# Designing a minibinder against a Micrococcales helix-turn-helix protein

The target is a helix-turn-helix domain-containing protein from Micrococcales.

Target sequence: MTDSTITVTAKRWTHGWELHIGSEDVTQVGSLAHADQQIRDYLDTMDPDVDHSQWTINLVPDQGYEEISQARQARREAEAAEALAAQKIRHVVHTMRHSRGYSITDTAALLGISRARVSQLEKGTDDLVA

Starting minibinder: SLSYELEKRGKNIFVIVYLPNGEYVPALSYPDVEELQRKYGISEEEGLAIVRKFLIKVIKRELPGLSEEVVEEIADLIIELDRRILAAIQ

All structures and binding outcomes here are a model's predictions, and none comes from a laboratory measurement.

## 1. S29L

Ser29 sits in a binder loop, resting against the target's Val26. Its backbone hydrogen-bonds to target Thr27 and Gln28, and it makes a further hydrogen bond to Gln28.

With leucine here, predicted affinity decreases. Leu29 keeps the contacts with Val26 and Thr27 but loses its bonds to Gln28. A small polar residue probably suits this strand better than a hydrocarbon side chain that cannot hydrogen-bond. The starting design remains the parent sequence for the next variant.

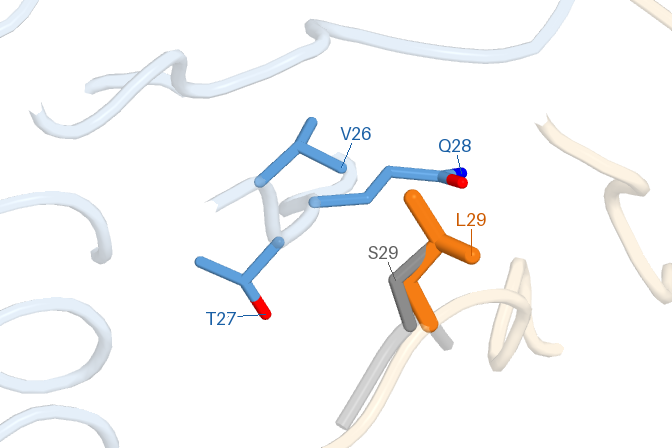
S29L beside target Val26, Thr27 and Gln28, with the old side chain in gray, the new one in orange and the target's residues in blue. These views use one predicted model apiece and draw its polar contacts as dashes; the description keeps to bonds found in a majority of the models.

## 2. A27L

Ala27, on the binder's third strand, lies against the target's Trp13.

The leucine variant ranks lower and is set aside. Leu27 leaves Trp13 and only grazes target Gln28, while its binder neighbors Pro26 and Ser29 lose their packing against the target. The branched side chain may be too bulky for the spot that alanine's methyl group fills.

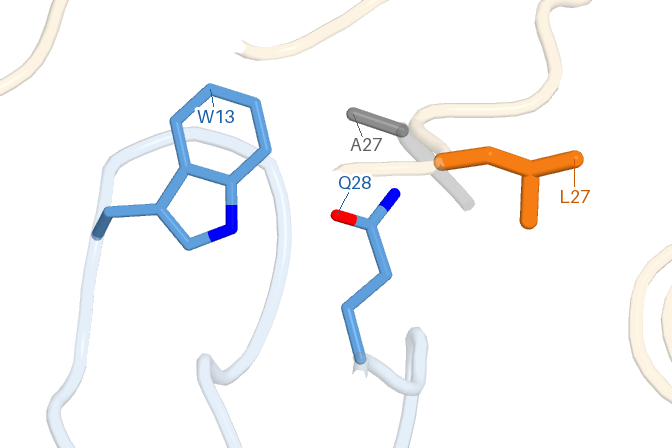
A27L with target Trp13 and Gln28.

## 3. P26A

Pro26, on the same binder strand, presses its ring against the target's Val29.

Alanine makes the modelled interaction stronger, and P26A becomes the parent sequence. Ala26 itself has no lasting contact with the target, so the benefit looks indirect. Binder Lys11 now meets target Glu24, binder Asn12 hydrogen-bonds to the backbone of target Val26, and binder Phe14 reaches target Trp13, although some contacts elsewhere disappear. Removing proline's backbone constraint may let the sheet settle more comfortably.

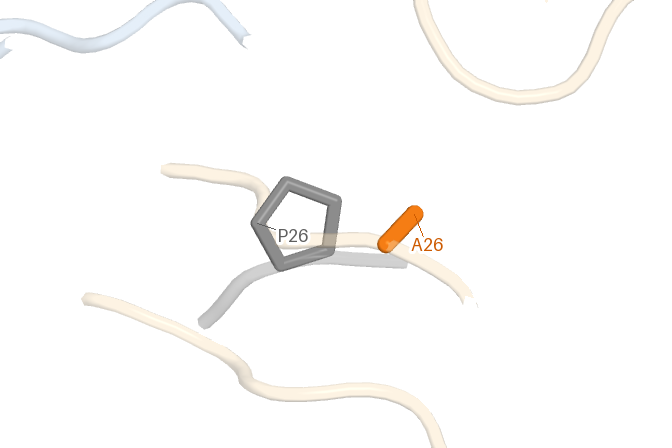
P26A with the old binder laid onto the new pose, where no target residue is close enough to be drawn.

## 4. V58F

Val58, in the binder's second helix, only brushes the target's Gln38.

Predicted affinity is essentially unchanged with phenylalanine. The ring reaches both Gln28 and Gln38 on the target, but binder Arg9 and Phe14 lose touch with target Trp13, and Phe14 also leaves target Glu18. The gains and losses may simply cancel. Valine stays.

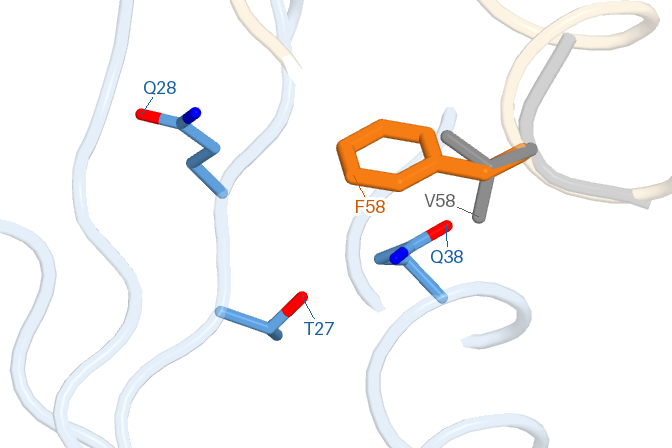
V58F among target Thr27, Gln28 and Gln38.

## 5. N12K

Asn12, on the binder's second strand, nestles against target Val26 and Tyr42, hydrogen-bonding to the backbone of the former and also to the tyrosine.

The lysine variant ranks far lower, so the parent sequence keeps asparagine. Lys12 gives up all of these contacts and merely skims target Glu24. Asparagine's short amide can both donate and accept hydrogen bonds, and a long, flexible lysine probably cannot reproduce that fit.

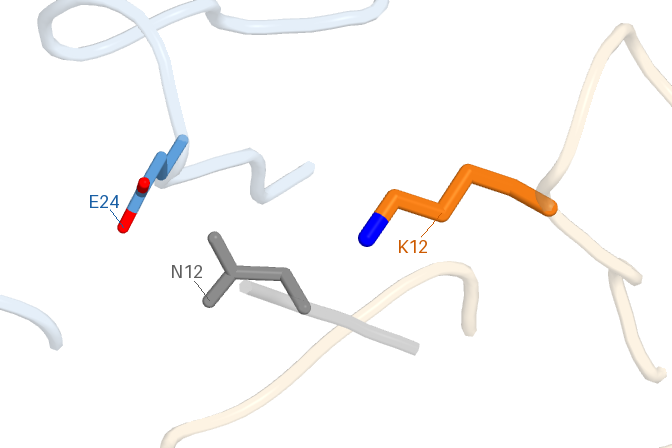
N12K near target Glu24, with the old binder laid onto the new pose.

## 6. R61D

From the binder's second helix, Arg61 stretches along a target helix. It lies against His34 and Gln37, hydrogen-bonds to Gln38 and forms a salt bridge with Asp41.

Aspartate brings a large decrease in predicted affinity and is not kept. Asp61 retains only the His34 contact. It lacks arginine's reach and carries the same charge as target Asp41, both of which likely count against it. Binder Lys57 takes over the pairing with Asp41, but that is not enough to compensate.

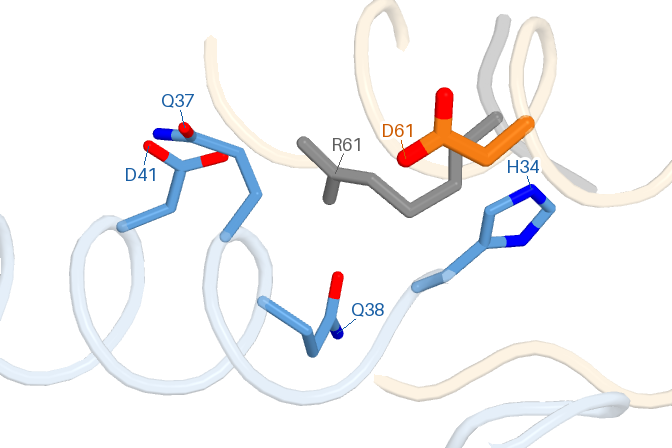
R61D facing target His34, Gln37, Gln38 and Asp41.

## 7. V58L

This substitution lengthens binder Val58, which in the parent sequence has only a faint contact with target Gln38.

The modelled interaction gets weaker, and valine is retained. Leu58 reaches target Gln28 and Gln38 only lightly, while binder Tyr24 and Ser29 lose hydrogen bonds to target His15 and Thr27, respectively. Size alone is an unlikely explanation, since the larger phenylalanine is tolerated. Leucine may disturb the fit without adding enough packing in return.

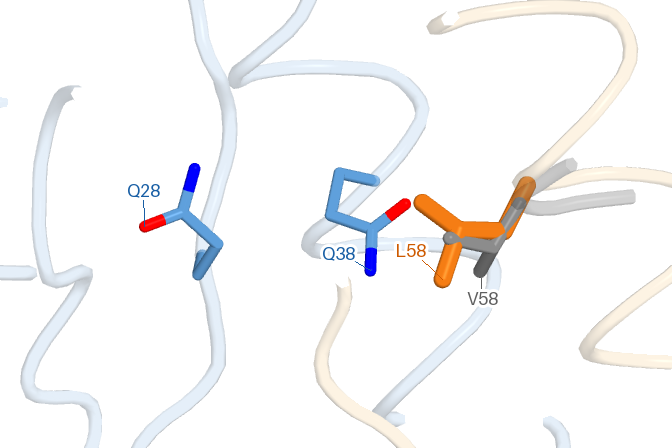
V58L with target Gln28 and Gln38.

## 8. E35K

Glu35, in the binder's first helix, makes no consistent contact with the target. Lysine reverses its charge.

Predicted affinity increases, and the parent sequence now carries P26A/E35K. Lys35 forms a salt bridge with target Asp25, hydrogen-bonds to the backbone of target Glu24 and lies against target Met46. Lysine seems well matched to this patch, with a positive tip for the acidic residues and a hydrocarbon stem for the methionine.

The binder also repositions on the target, so some of the gain may arise elsewhere. Its Val58 settles against target Gln38 and its Glu62 hydrogen-bonds to target His34, while its Asn12 lets go of the target's Val26 backbone.

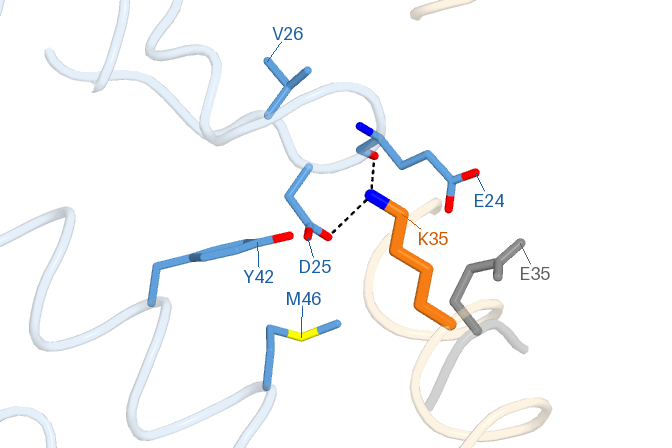
E35K amid target Glu24, Asp25, Val26, Tyr42 and Met46.

## 9. K39R

One helical turn further along the binder, Lys39 forms a salt bridge with Asp47 in a target loop.

The arginine variant ranks about level with the parent sequence, which stays as it is. Arg39 pairs with target Glu24 and Asp25 in place of Asp47. With several acidic partners within reach, either positive side chain appears to serve.

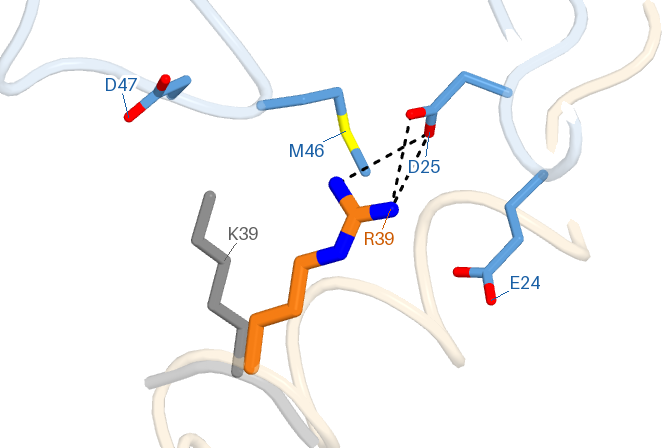
K39R with target Glu24, Asp25, Met46 and Asp47.

## 10. L36M

Leu36, also in the binder's first helix, makes a hydrophobic contact with the target's Met46.

Methionine weakens the modelled interaction and is dropped. Met36 touches the same target residue, so the contacts do not explain the decrease. One possibility is that a more flexible, unbranched chain fills the space less snugly.

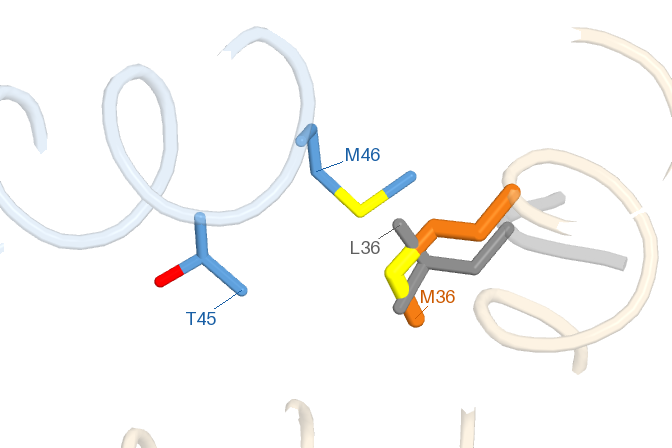
L36M next to target Thr45 and Met46.

## 11. I16M

Ile16 projects from the binder's second strand onto the rings of target Trp13 and His15.

Predicted affinity decreases sharply with methionine, so isoleucine stays. Met16 still touches both rings, and the changes elsewhere, mostly added contacts, offer no clear cause. Isoleucine branches close to the backbone and favors strands, so it may hold this part of the binder in shape better.

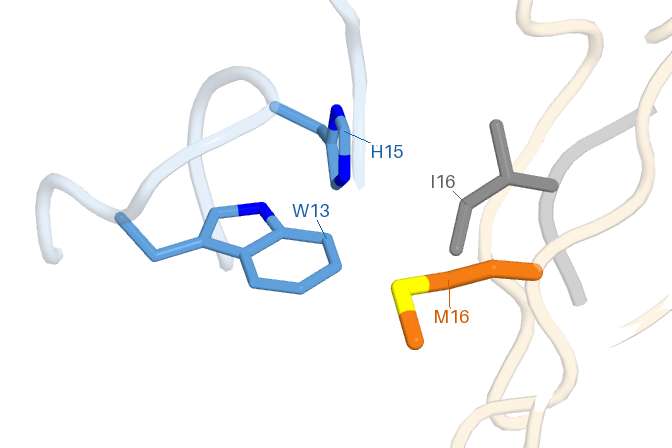
I16M against target Trp13 and His15.

## 12. A26K

In the current parent sequence, binder Ala26 uses its backbone to hydrogen-bond to target Gln28.

Lysine makes the modelled interaction much weaker and is not carried forward. Lys26 keeps that bond, adds one to the backbone of target His15, and lies against target His15 and Gly30. Meanwhile binder Glu62 loses contact with target Val29. Fitting a long, charged side chain here may cost more than its new contacts repay, which would agree with alanine also outranking proline.

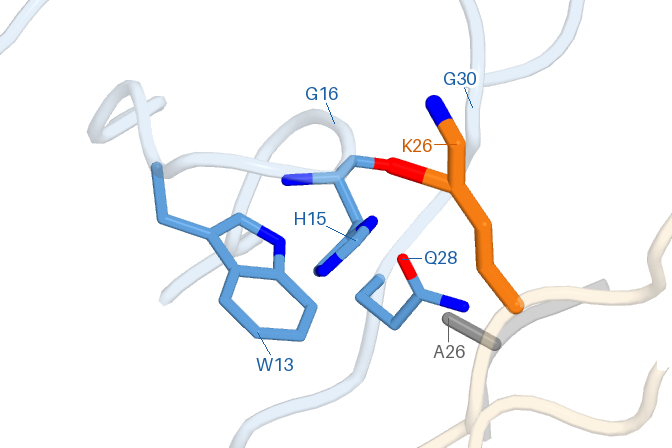
A26K surrounded by target Trp13, His15, Gly16, Gln28 and Gly30.

## 13. V58P

Binder Val58, now resting against target Gln38, is replaced by proline.

This variant ranks lower, leaving the parent sequence unchanged. Pro58 still meets Gln38, so the likely cost lies within the binder. Proline has no backbone NH to join a helix's hydrogen bonds and may distort the segment that also carries binder Phe54, Arg61 and Glu62.

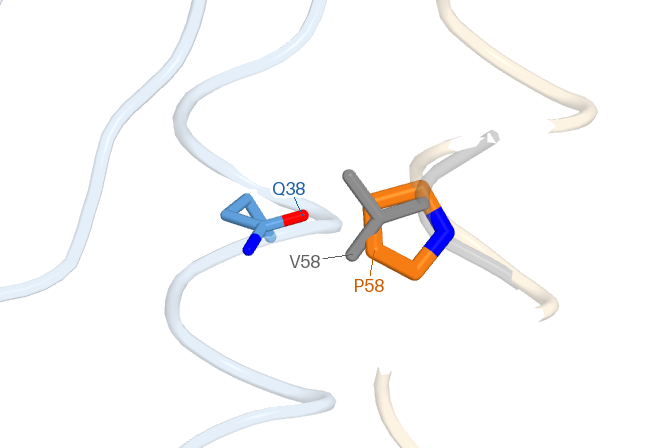
V58P beside target Gln38.

## 14. F54W

Phe54, in the binder's second helix, lays its ring across Asp41, Tyr42 and Thr45 of a target helix.

With tryptophan, the decrease in predicted affinity is large, and phenylalanine is kept. Trp54 has the same partners, so no lost contact accounts for the result. The site may already be filled by phenylalanine, leaving the larger indole ring to fit with some strain.

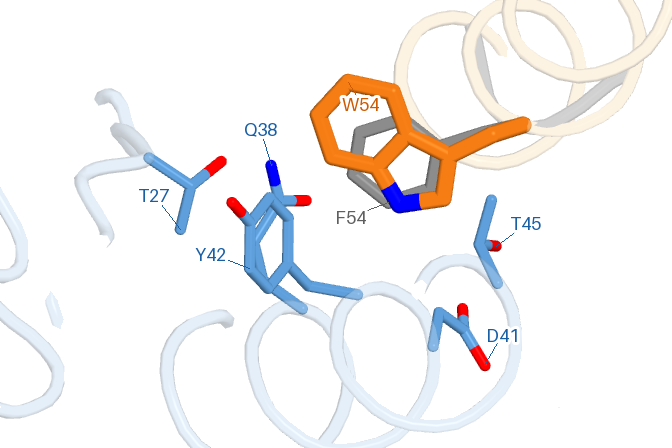
F54W with target Thr27, Gln38, Asp41, Tyr42 and Thr45.

## 15. K35F

Binder Lys35 engages the target's Asp25 side chain, Glu24 backbone and Met46. Phenylalanine puts an uncharged ring in its place.

The modelled interaction weakens, so lysine remains. Phe35 holds on to Met46 but can form neither the salt bridge nor the hydrogen bond. The binder also moves, separating its Leu36 from target Met46 and its Lys39 from target Asp47. Hydrophobic contact alone seems a poor replacement for lysine's polar interactions.

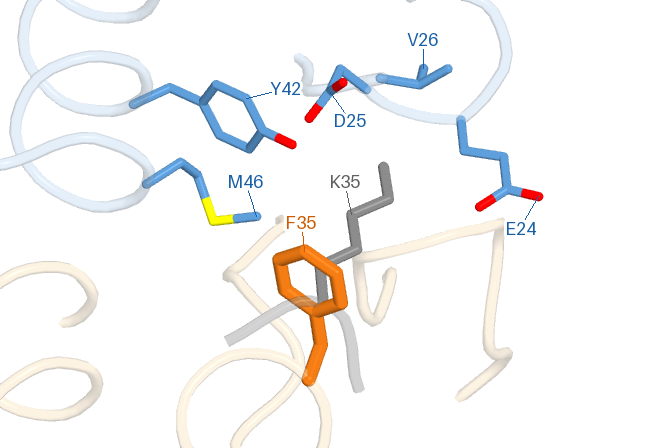
K35F among target Glu24, Asp25, Val26, Tyr42 and Met46.

## 16. K35L

Leucine offers a smaller, aliphatic alternative to binder Lys35, with its links to target Glu24, Asp25 and Met46.

Predicted affinity decreases, and the parent sequence again keeps lysine. Like phenylalanine, Leu35 preserves only the Met46 contact. Binder Asn12 regains hydrogen bonds to target Val26 and Tyr42, without making up the difference. Since lysine outranks glutamate and both hydrophobic residues, its positive charge is probably the main advantage.

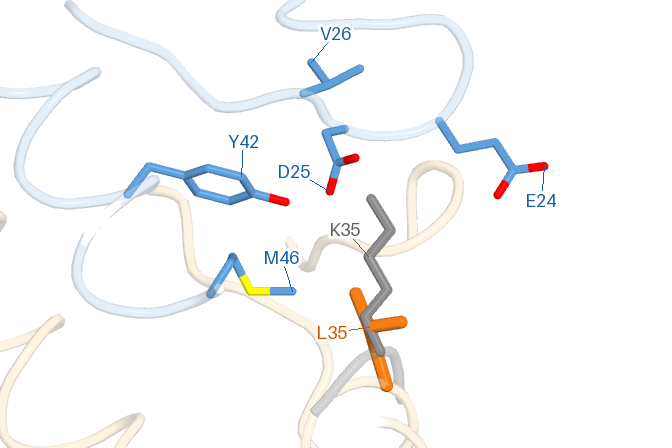
K35L with target Glu24, Asp25, Val26, Tyr42 and Met46.

## 17. F14S

Phe14, on the binder's second strand, spans the target's Trp13, Glu18 and Gln28.

Serine ranks far below the parent sequence and is not adopted. Ser14 loses Glu18 and makes only glancing contact with Trp13 and Gln28. A broad ring can cover these residues together, whereas serine's short, polar side chain probably leaves a gap.

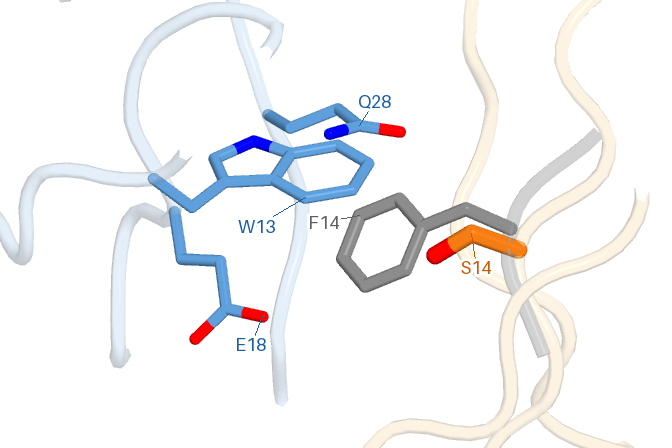
F14S facing target Trp13, Glu18 and Gln28.

## The final design

The best design overall is P26A/E35K. It ranks far higher than the starting minibinder, and its interface is predicted with confidence.

Final sequence: SLSYELEKRGKNIFVIVYLPNGEYVAALSYPDVEKLQRKYGISEEEGLAIVRKFLIKVIKRELPGLSEEVVEEIADLIIELDRRILAAIQ

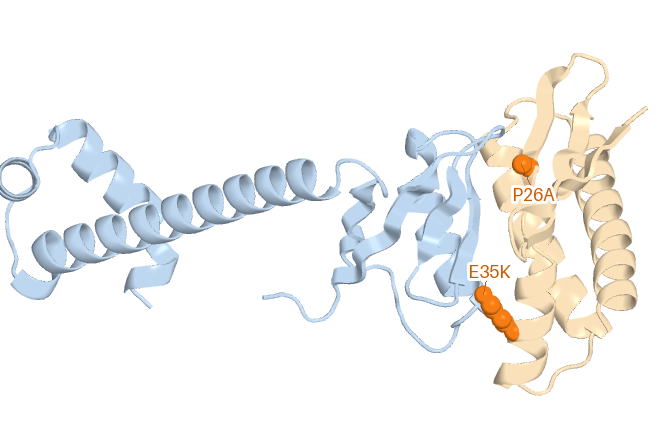
The whole final complex, with the target in pale blue, the binder in pale orange and the side chains that differ from the start as orange spheres.

## What this target wants from a binder

Around target Trp13 and His15, the predictions favor well-fitted hydrophobic side chains from the binder's sheet: an aromatic ring at 14 and a branched isoleucine at 16. Beside the target strand bearing Gln28, they favor small residues, namely alanine at binder positions 26 and 27 and serine at 29. Asparagine is preferred to lysine at 12, although its contacts vary with the pose.

The target's acidic patches call for long, positive side chains. Binder Lys35 pairs with target Asp25 while touching Met46, and binder Arg61 pairs with target Asp41 while hydrogen-bonding to Gln38. At binder position 39, lysine and arginine do about equally well.

Along the target helix from Gln38 to Met46, the predictions favor the existing packing of binder Leu36, Phe54 and Val58, with phenylalanine also tolerated at 58. They argue against leucine or proline at 58, methionine at 16 or 36, tryptophan at 54, added bulk at 26, 27 or 29, and removing the positive charge at 35 or 61. Keeping or even adding contacts does not ensure higher predicted affinity, so each side chain should suit both the shape and the charge of its site.